Mutating a nanobody against the CRISPR-associated protein Cse2/CasB

The target is the type I-E Cse2/CasB protein from Lactobacillaceae: MGKIEKVTDRIIRSLWRDGKPDKAVLSNVRGAATLLSRQAQSVWPVMMANLDEKMLSRDGRPTYAETAVYAAIRFYAIHQQGQTQFVYSSVHGDDENKGVSLFKALAQLRNQPDRQEALDRRVKALLATSNVASMIQSLSHLVSILKATNPTIRIDYALLAQDLYDAQFGVDVANQVHLRWGQQYYWSTKNQKTTEGEKN

The starting binder is this nanobody: DVQLVESGGGLVQAGGSLRLSCAASGFTLSDYFMYWGRQAPGKGREWVSDIQYDEGRIYYASSVKGRFTISRDNAKNTLYLQMNNLKPEDTALYYCVKRDPYGNEPDEVWGQGTQVTVSS

Predicted structure:
């Protein structure tokens, strides 16, 4: 696990509080699109307690780490709303508790003919931008769609935070992150169909 | 006093191999985003490969993927680039670069470079 992945995992588990989630903080984060909004301040204590000193902003502009971690916390908060089970899990967990990446989860929804065209349009638009703020906004919409259709699925939001952190290092790296998301979204559906056909 | 000293360049025939080294001093290499860049004659600087601190995620330019391997030795404070199956297009001055991983320090520190020349 990368450092952004580790910190995000720790913060999300800290907010879940072993089944007694910090509902006030999660509600405030859901309503706060950016880290700098007043509502987002309710999550600042847990973020600052878990981020390394070098990850913290020195000039008041969010760092790459702060941006990625906050976005992932907010995605988790959106998904966790109204769920009694923890909707976060690492892809590195046990088979019983193993999470999935967001784009593999979206690929499962893509198998529904009614949803494929709308999902493909949103994913295509996301993969076409290297602007991190636009990526985060598009991802929040995709998380909302996932929640509405498969609310109990366990998503690795810490992995997503690491991807968003990586994507801030330039167009070449962002494009490779997008290729990985696209492979998860398009290849999993193709391989899933191929595997089912072979068993028949 | 931050220094980056590249070595291991030279003249090699196409298909050959070289291993570049970048010795870092004045800072702990594993605390920073480290990458290799190169500049071919008459061209701009090109990003080649990077490694996030520790053994984090590694990225390669598409032109070198599968042929080049970035690594580091934290105990020696040294970054490496193993270059296999070298092509004339790989001829360039290769630089080691130090960058703040979080965006707090915008200035990069570049080494002086080591020349790689690949003959056909």

The site combines a target stretch from K54 to Y64, much of it loop, with a helical surface carrying Q162, D163, Y165, D166, V173, Q176 and R180, plus the loop residue F169. The binder's CDR3 mostly faces the first part and its CDR2 the second. Numbering is sequential along each chain, with no antibody scheme. All structures and binding effects here are computed, and none has been measured. Each candidate is made from and compared with the incumbent, the best design so far.

Y102W, in CDR3, ranks lower than the starting design. Like tyrosine, tryptophan rests against target K54, M55, T63, A65 and Y165 and pairs its backbone with that of Y64. It adds a hydrogen bond to the target K54 backbone, but binder N104 loses its own bond there, so the larger ring seems to gain a contact at a neighbour's expense.

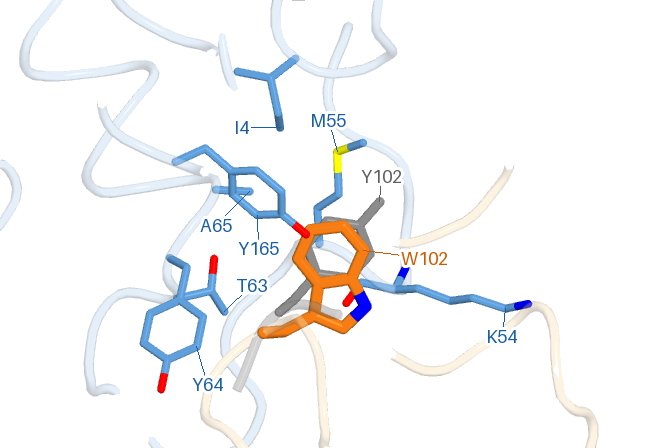
Y102W near target K54, M55, Y64 and Y165, with the old side chain gray, the new one orange and target residues blue. These views use one predicted model apiece and draw its polar contacts as dashes; the description keeps to bonds found in a majority of the models.

With F33N, in CDR1, the modelled interaction gets stronger. Phenylalanine lies against target F169, whereas asparagine only grazes Y165 and F169. Losing an aromatic contact is no obvious gain, but a smaller polar residue may fit more comfortably here. This candidate becomes the incumbent.

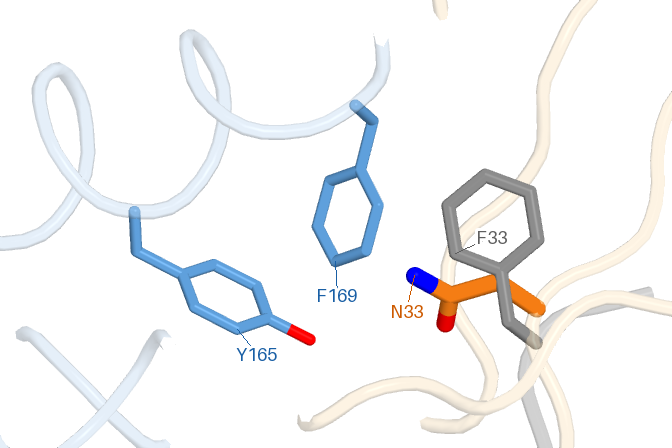
F33N beside target Y165 and F169.

D100V, in CDR3, is predicted to destabilize the complex greatly. Aspartate only brushes target Y64 and F169, and valine only F169. Elsewhere, binder N104 loses its hydrogen bonds to the target L56 and R58 backbones and its packing against R58. The mutation may disturb the loop's shape, and new packing by binder D31 and D54 apparently does not compensate.

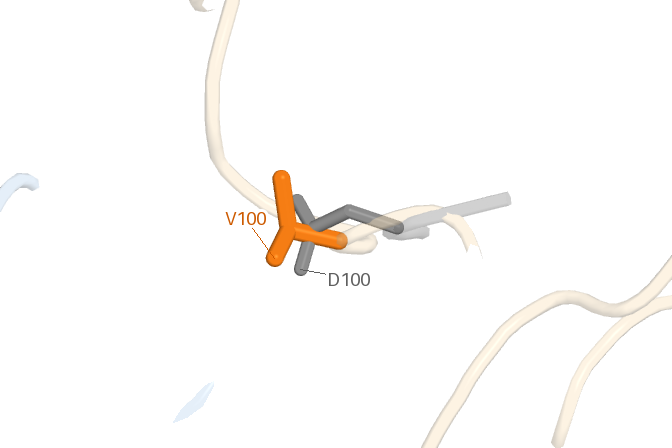
D100V, with no target residue close enough to be drawn.

D100I also ranks far lower than the incumbent. Isoleucine trades the faint aspartate contacts for a faint one with target K54, and binder N104 loses the same contacts as with valine. In this loop, both branched hydrophobic residues seem to do their damage indirectly.

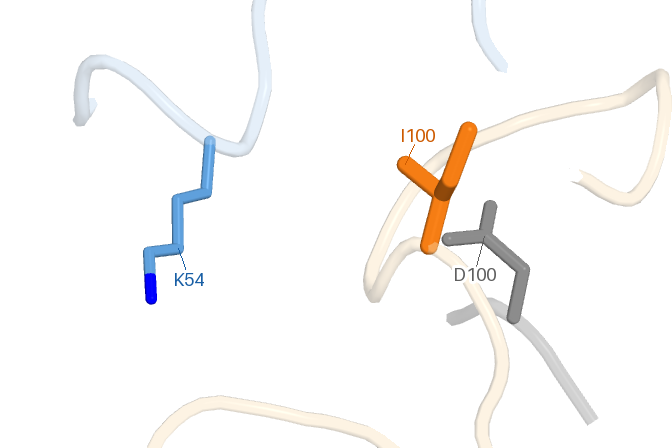
D100I near target K54.

The predicted effect of R57S, in CDR2, is strongly negative. Arginine lies along target Q162 and D166 and forms salt bridges with D163 and D166, despite the like charge of target R180 nearby. With serine, the binder has no reliably predicted placement. The likely cause is the loss of both reach and positive charge at this acidic patch.

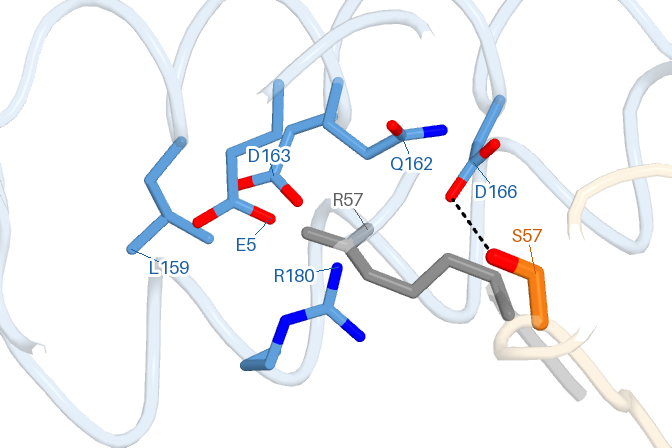
R57S with target Q162, D163, D166 and R180.

R99G, in CDR3, is expected to hurt badly. Arginine packs against target F169 and hydrogen-bonds to its backbone, while glycine holds no lasting contact. Binder N33 picks up packing with F169, but binder N104 loses its bond to the target R58 backbone. Glycine probably loosens the loop as well as removing an anchor.

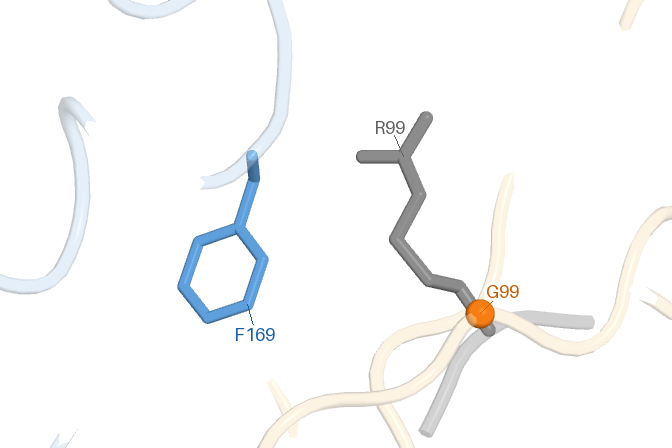
R99G beside target F169.

R57F makes the modelled interaction much weaker. Phenylalanine offers bulk but cannot replace the salt bridges to target D163 and D166, and no dependable pose emerges. Taken with serine, this suggests that the position needs arginine's charge and flexible length more than mere volume.

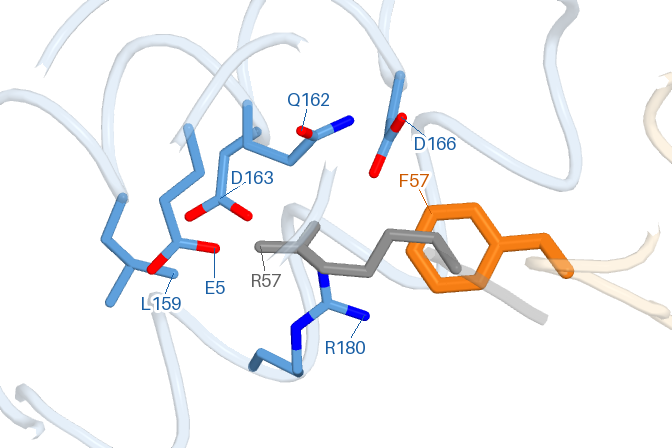
R57F with target Q162, D163, D166 and R180.

N33I ranks far lower. Isoleucine turns the light touch on target F169 back into packing, but binder Q52 loses its contact with target Y165 and its hydrogen bond to D166. Both hydrophobic residues seen at position 33 trail asparagine, so packing against F169 from here may come at a cost to the surrounding fit.

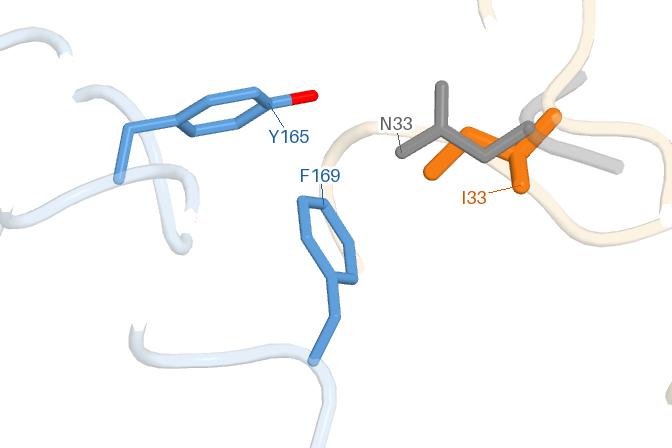
N33I beside target Y165 and F169.

P101G, in CDR3, has a large negative predicted effect. The proline backbone hydrogen-bonds to target Y165, whereas glycine keeps no stable contact. The losses extend to CDR2, where Q52 lets go of target Y165 and D166, and Y59 of target R180. Glycine has the same backbone carbonyl, so proline's contribution is probably the stiffness that positions it.

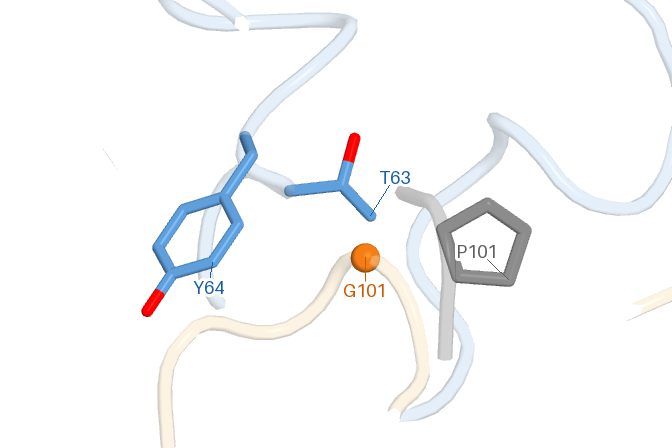
P101G near target T63 and Y64, with the old binder laid onto the new pose.

G103T, further along CDR3, is predicted to destabilize the complex substantially. Glycine skims target Y64, and threonine skims T63 and Y64. Binder N104 gains a backbone hydrogen bond to target Y64, and binder E105 a salt bridge to target R61. However, N104 loses its bond to target L56, and binder Q52 again loses target Y165 and D166. Those losses appear to outweigh the gains.

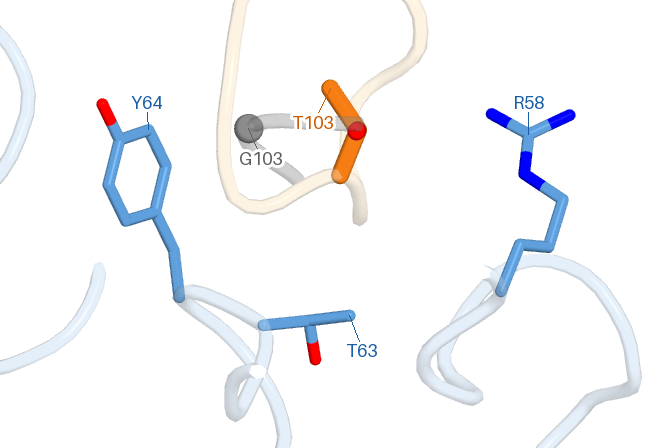
G103T with target R58, T63 and Y64.

Q52H, in CDR2, leaves the ranking essentially unchanged. Glutamine hydrogen-bonds to target Q162 and D166 and sits against Y165. Histidine keeps the D166 bond and the Y165 contact, exchanging the Q162 bond for packing with D166 and F169. The trade looks even, and the incumbent keeps glutamine.

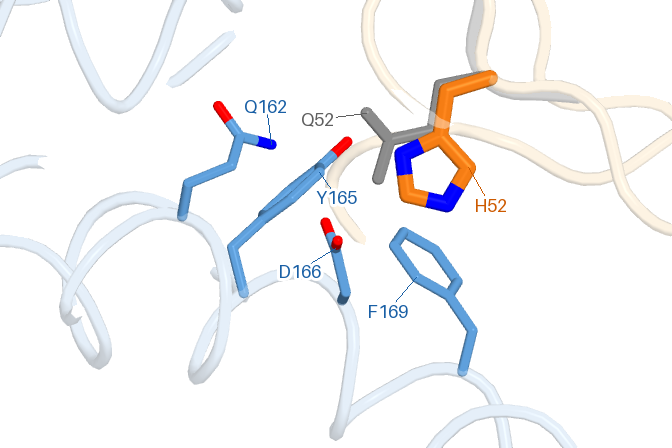
Q52H among target Q162, Y165, D166 and F169.

Y59E, also in CDR2, is expected to hurt severely. Tyrosine hydrogen-bonds to target D166 and R180 while lying across D166, V173, Q176 and V177. The glutamate candidate cannot be placed with confidence. Removing the ring and bringing a negative charge toward target D166 are both plausible causes.

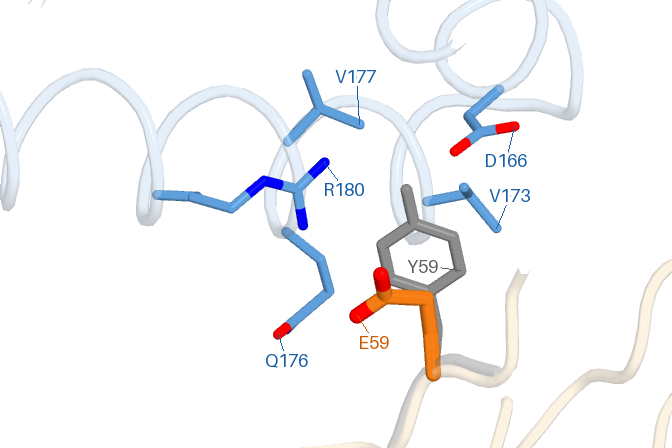
Y59E laid onto the earlier design's pose, with target D166, V173, Q176, V177 and R180.

G103P is predicted to stabilize the complex. Proline packs against target Y64, which glycine hardly reaches, and the loop rearranges its contacts. Binder P101 swaps its hydrogen bond to target Y165 for a backbone pairing with Y64. Binder Y102 leaves target K54 and M55 to lie against S57 and hydrogen-bond to the R58 backbone. Since threonine fares poorly here, the benefit probably comes from proline's particular ring and backbone restraint. The incumbent is now F33N/G103P.

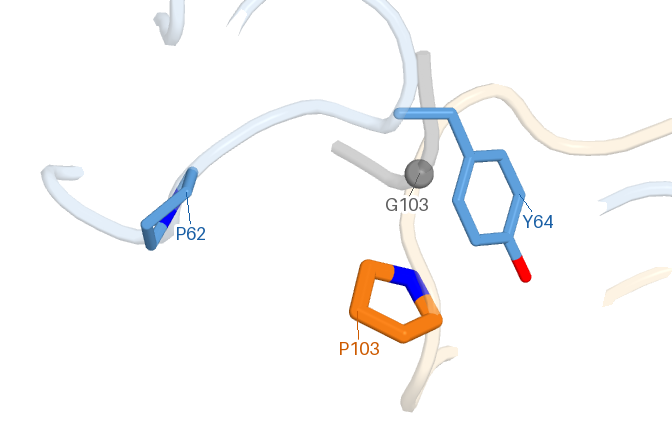
G103P near target P62 and Y64, with the old binder laid onto the new pose.

With Y102F, the modelled interaction gets weaker. In its new setting, tyrosine contacts target S57, R61 and T63, bonds to the R58 backbone, and uses its own backbone to bond to Y64. Phenylalanine retains only the S57 and T63 packing. The hydroxyl therefore seems to help hold this residue against the target loop.

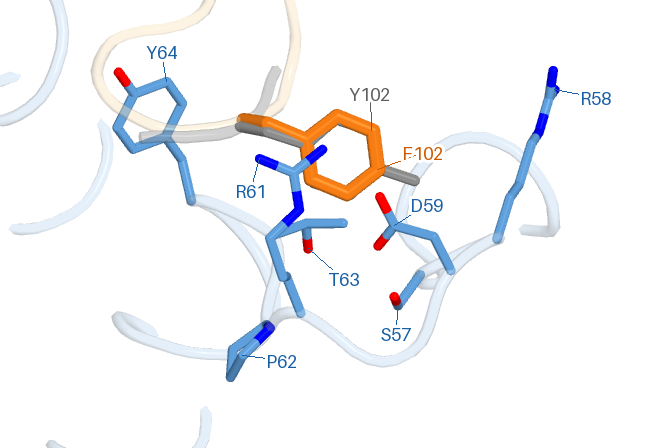
Y102F with target S57, R58, R61, T63 and Y64.

Y59F ranks far lower than the incumbent. The ring still meets target D166 and V173, but the hydrogen bonds to D166 and R180 and the Q176 contact disappear. Binder Q52 also loses its bond to target Q162, and binder R57 its salt bridge to target D163, with only some new packing elsewhere in return. Together with glutamate, this points to a need for both ring and hydroxyl.

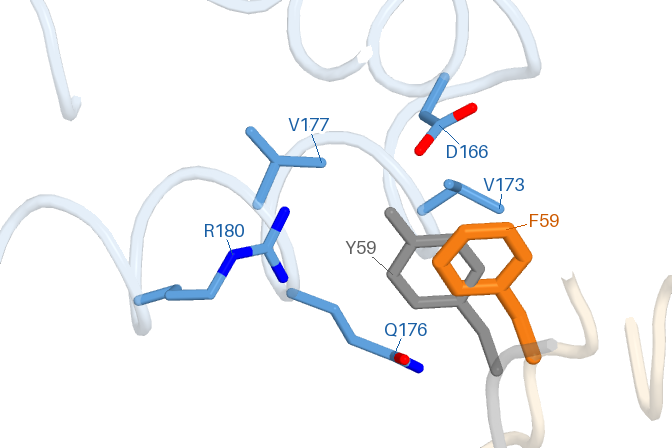
Y59F with target D166, V173, Q176, V177 and R180.

D100I, now made on F33N/G103P, is expected to help and is carried forward. Aspartate and isoleucine both just graze target Y64 and F169, so direct contacts do not explain the gain. The same mutation ranks far lower when position 103 is glycine, and that proline is the only difference between the two backgrounds. This time binder N104 loses no contacts, perhaps because the stiffer, rearranged loop no longer relies on aspartate for its shape.

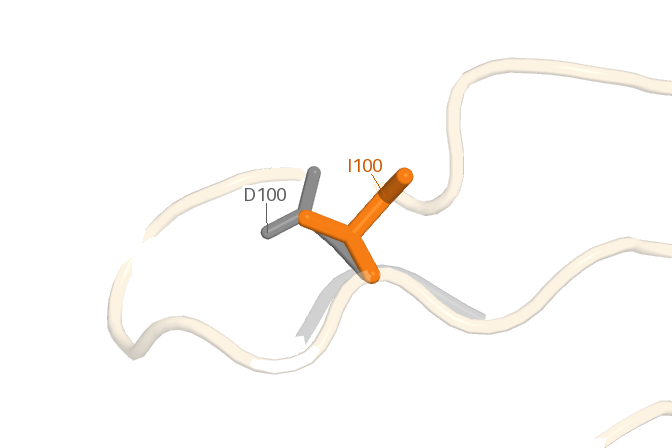
D100I, with no target residue near enough to be shown.

The best design overall is F33N/D100I/G103P, which ranks far higher than the start and has a confidently predicted interface: DVQLVESGGGLVQAGGSLRLSCAASGFTLSDYNMYWGRQAPGKGREWVSDIQYDEGRIYYASSVKGRFTISRDNAKNTLYLQMNNLKPEDTALYYCVKRIPYPNEPDEVWGQGTQVTVSS

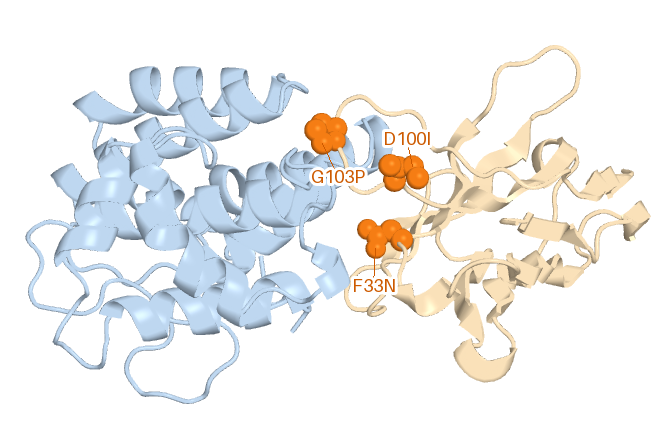
The final complex, with the target pale blue, the binder pale orange and the side chains of F33N/D100I/G103P as orange spheres.

Against the target's helical surface, the predictions favor a polar network centred on D166. Binder position 57 needs arginine's reach and charge for target D163 and D166, and position 59 needs tyrosine, with its ring over target V173 and its hydroxyl toward D166 and R180. Position 52 accepts glutamine or histidine, both of which bond to target D166. Near target F169, the preferred residues are arginine at 99 and a small polar asparagine at 33, which hydrogen-bonds to target Y165 in the final model.

Against the target loop, the predictions favor a restrained CDR3, with prolines at 101 and 103 engaging target Y64 and a tyrosine between them reaching the R58 backbone. Isoleucine at 100 is favored only alongside P103, so a rejected mutation can deserve another look once its loop changes. The predictions argue against glycine at 99 or 101, threonine at 103, bulky hydrophobic residues at 33, removing either tyrosine hydroxyl at 59 or 102, and losing the charge at 57. Tryptophan at 102, tried only in the starting loop, is disfavored as well.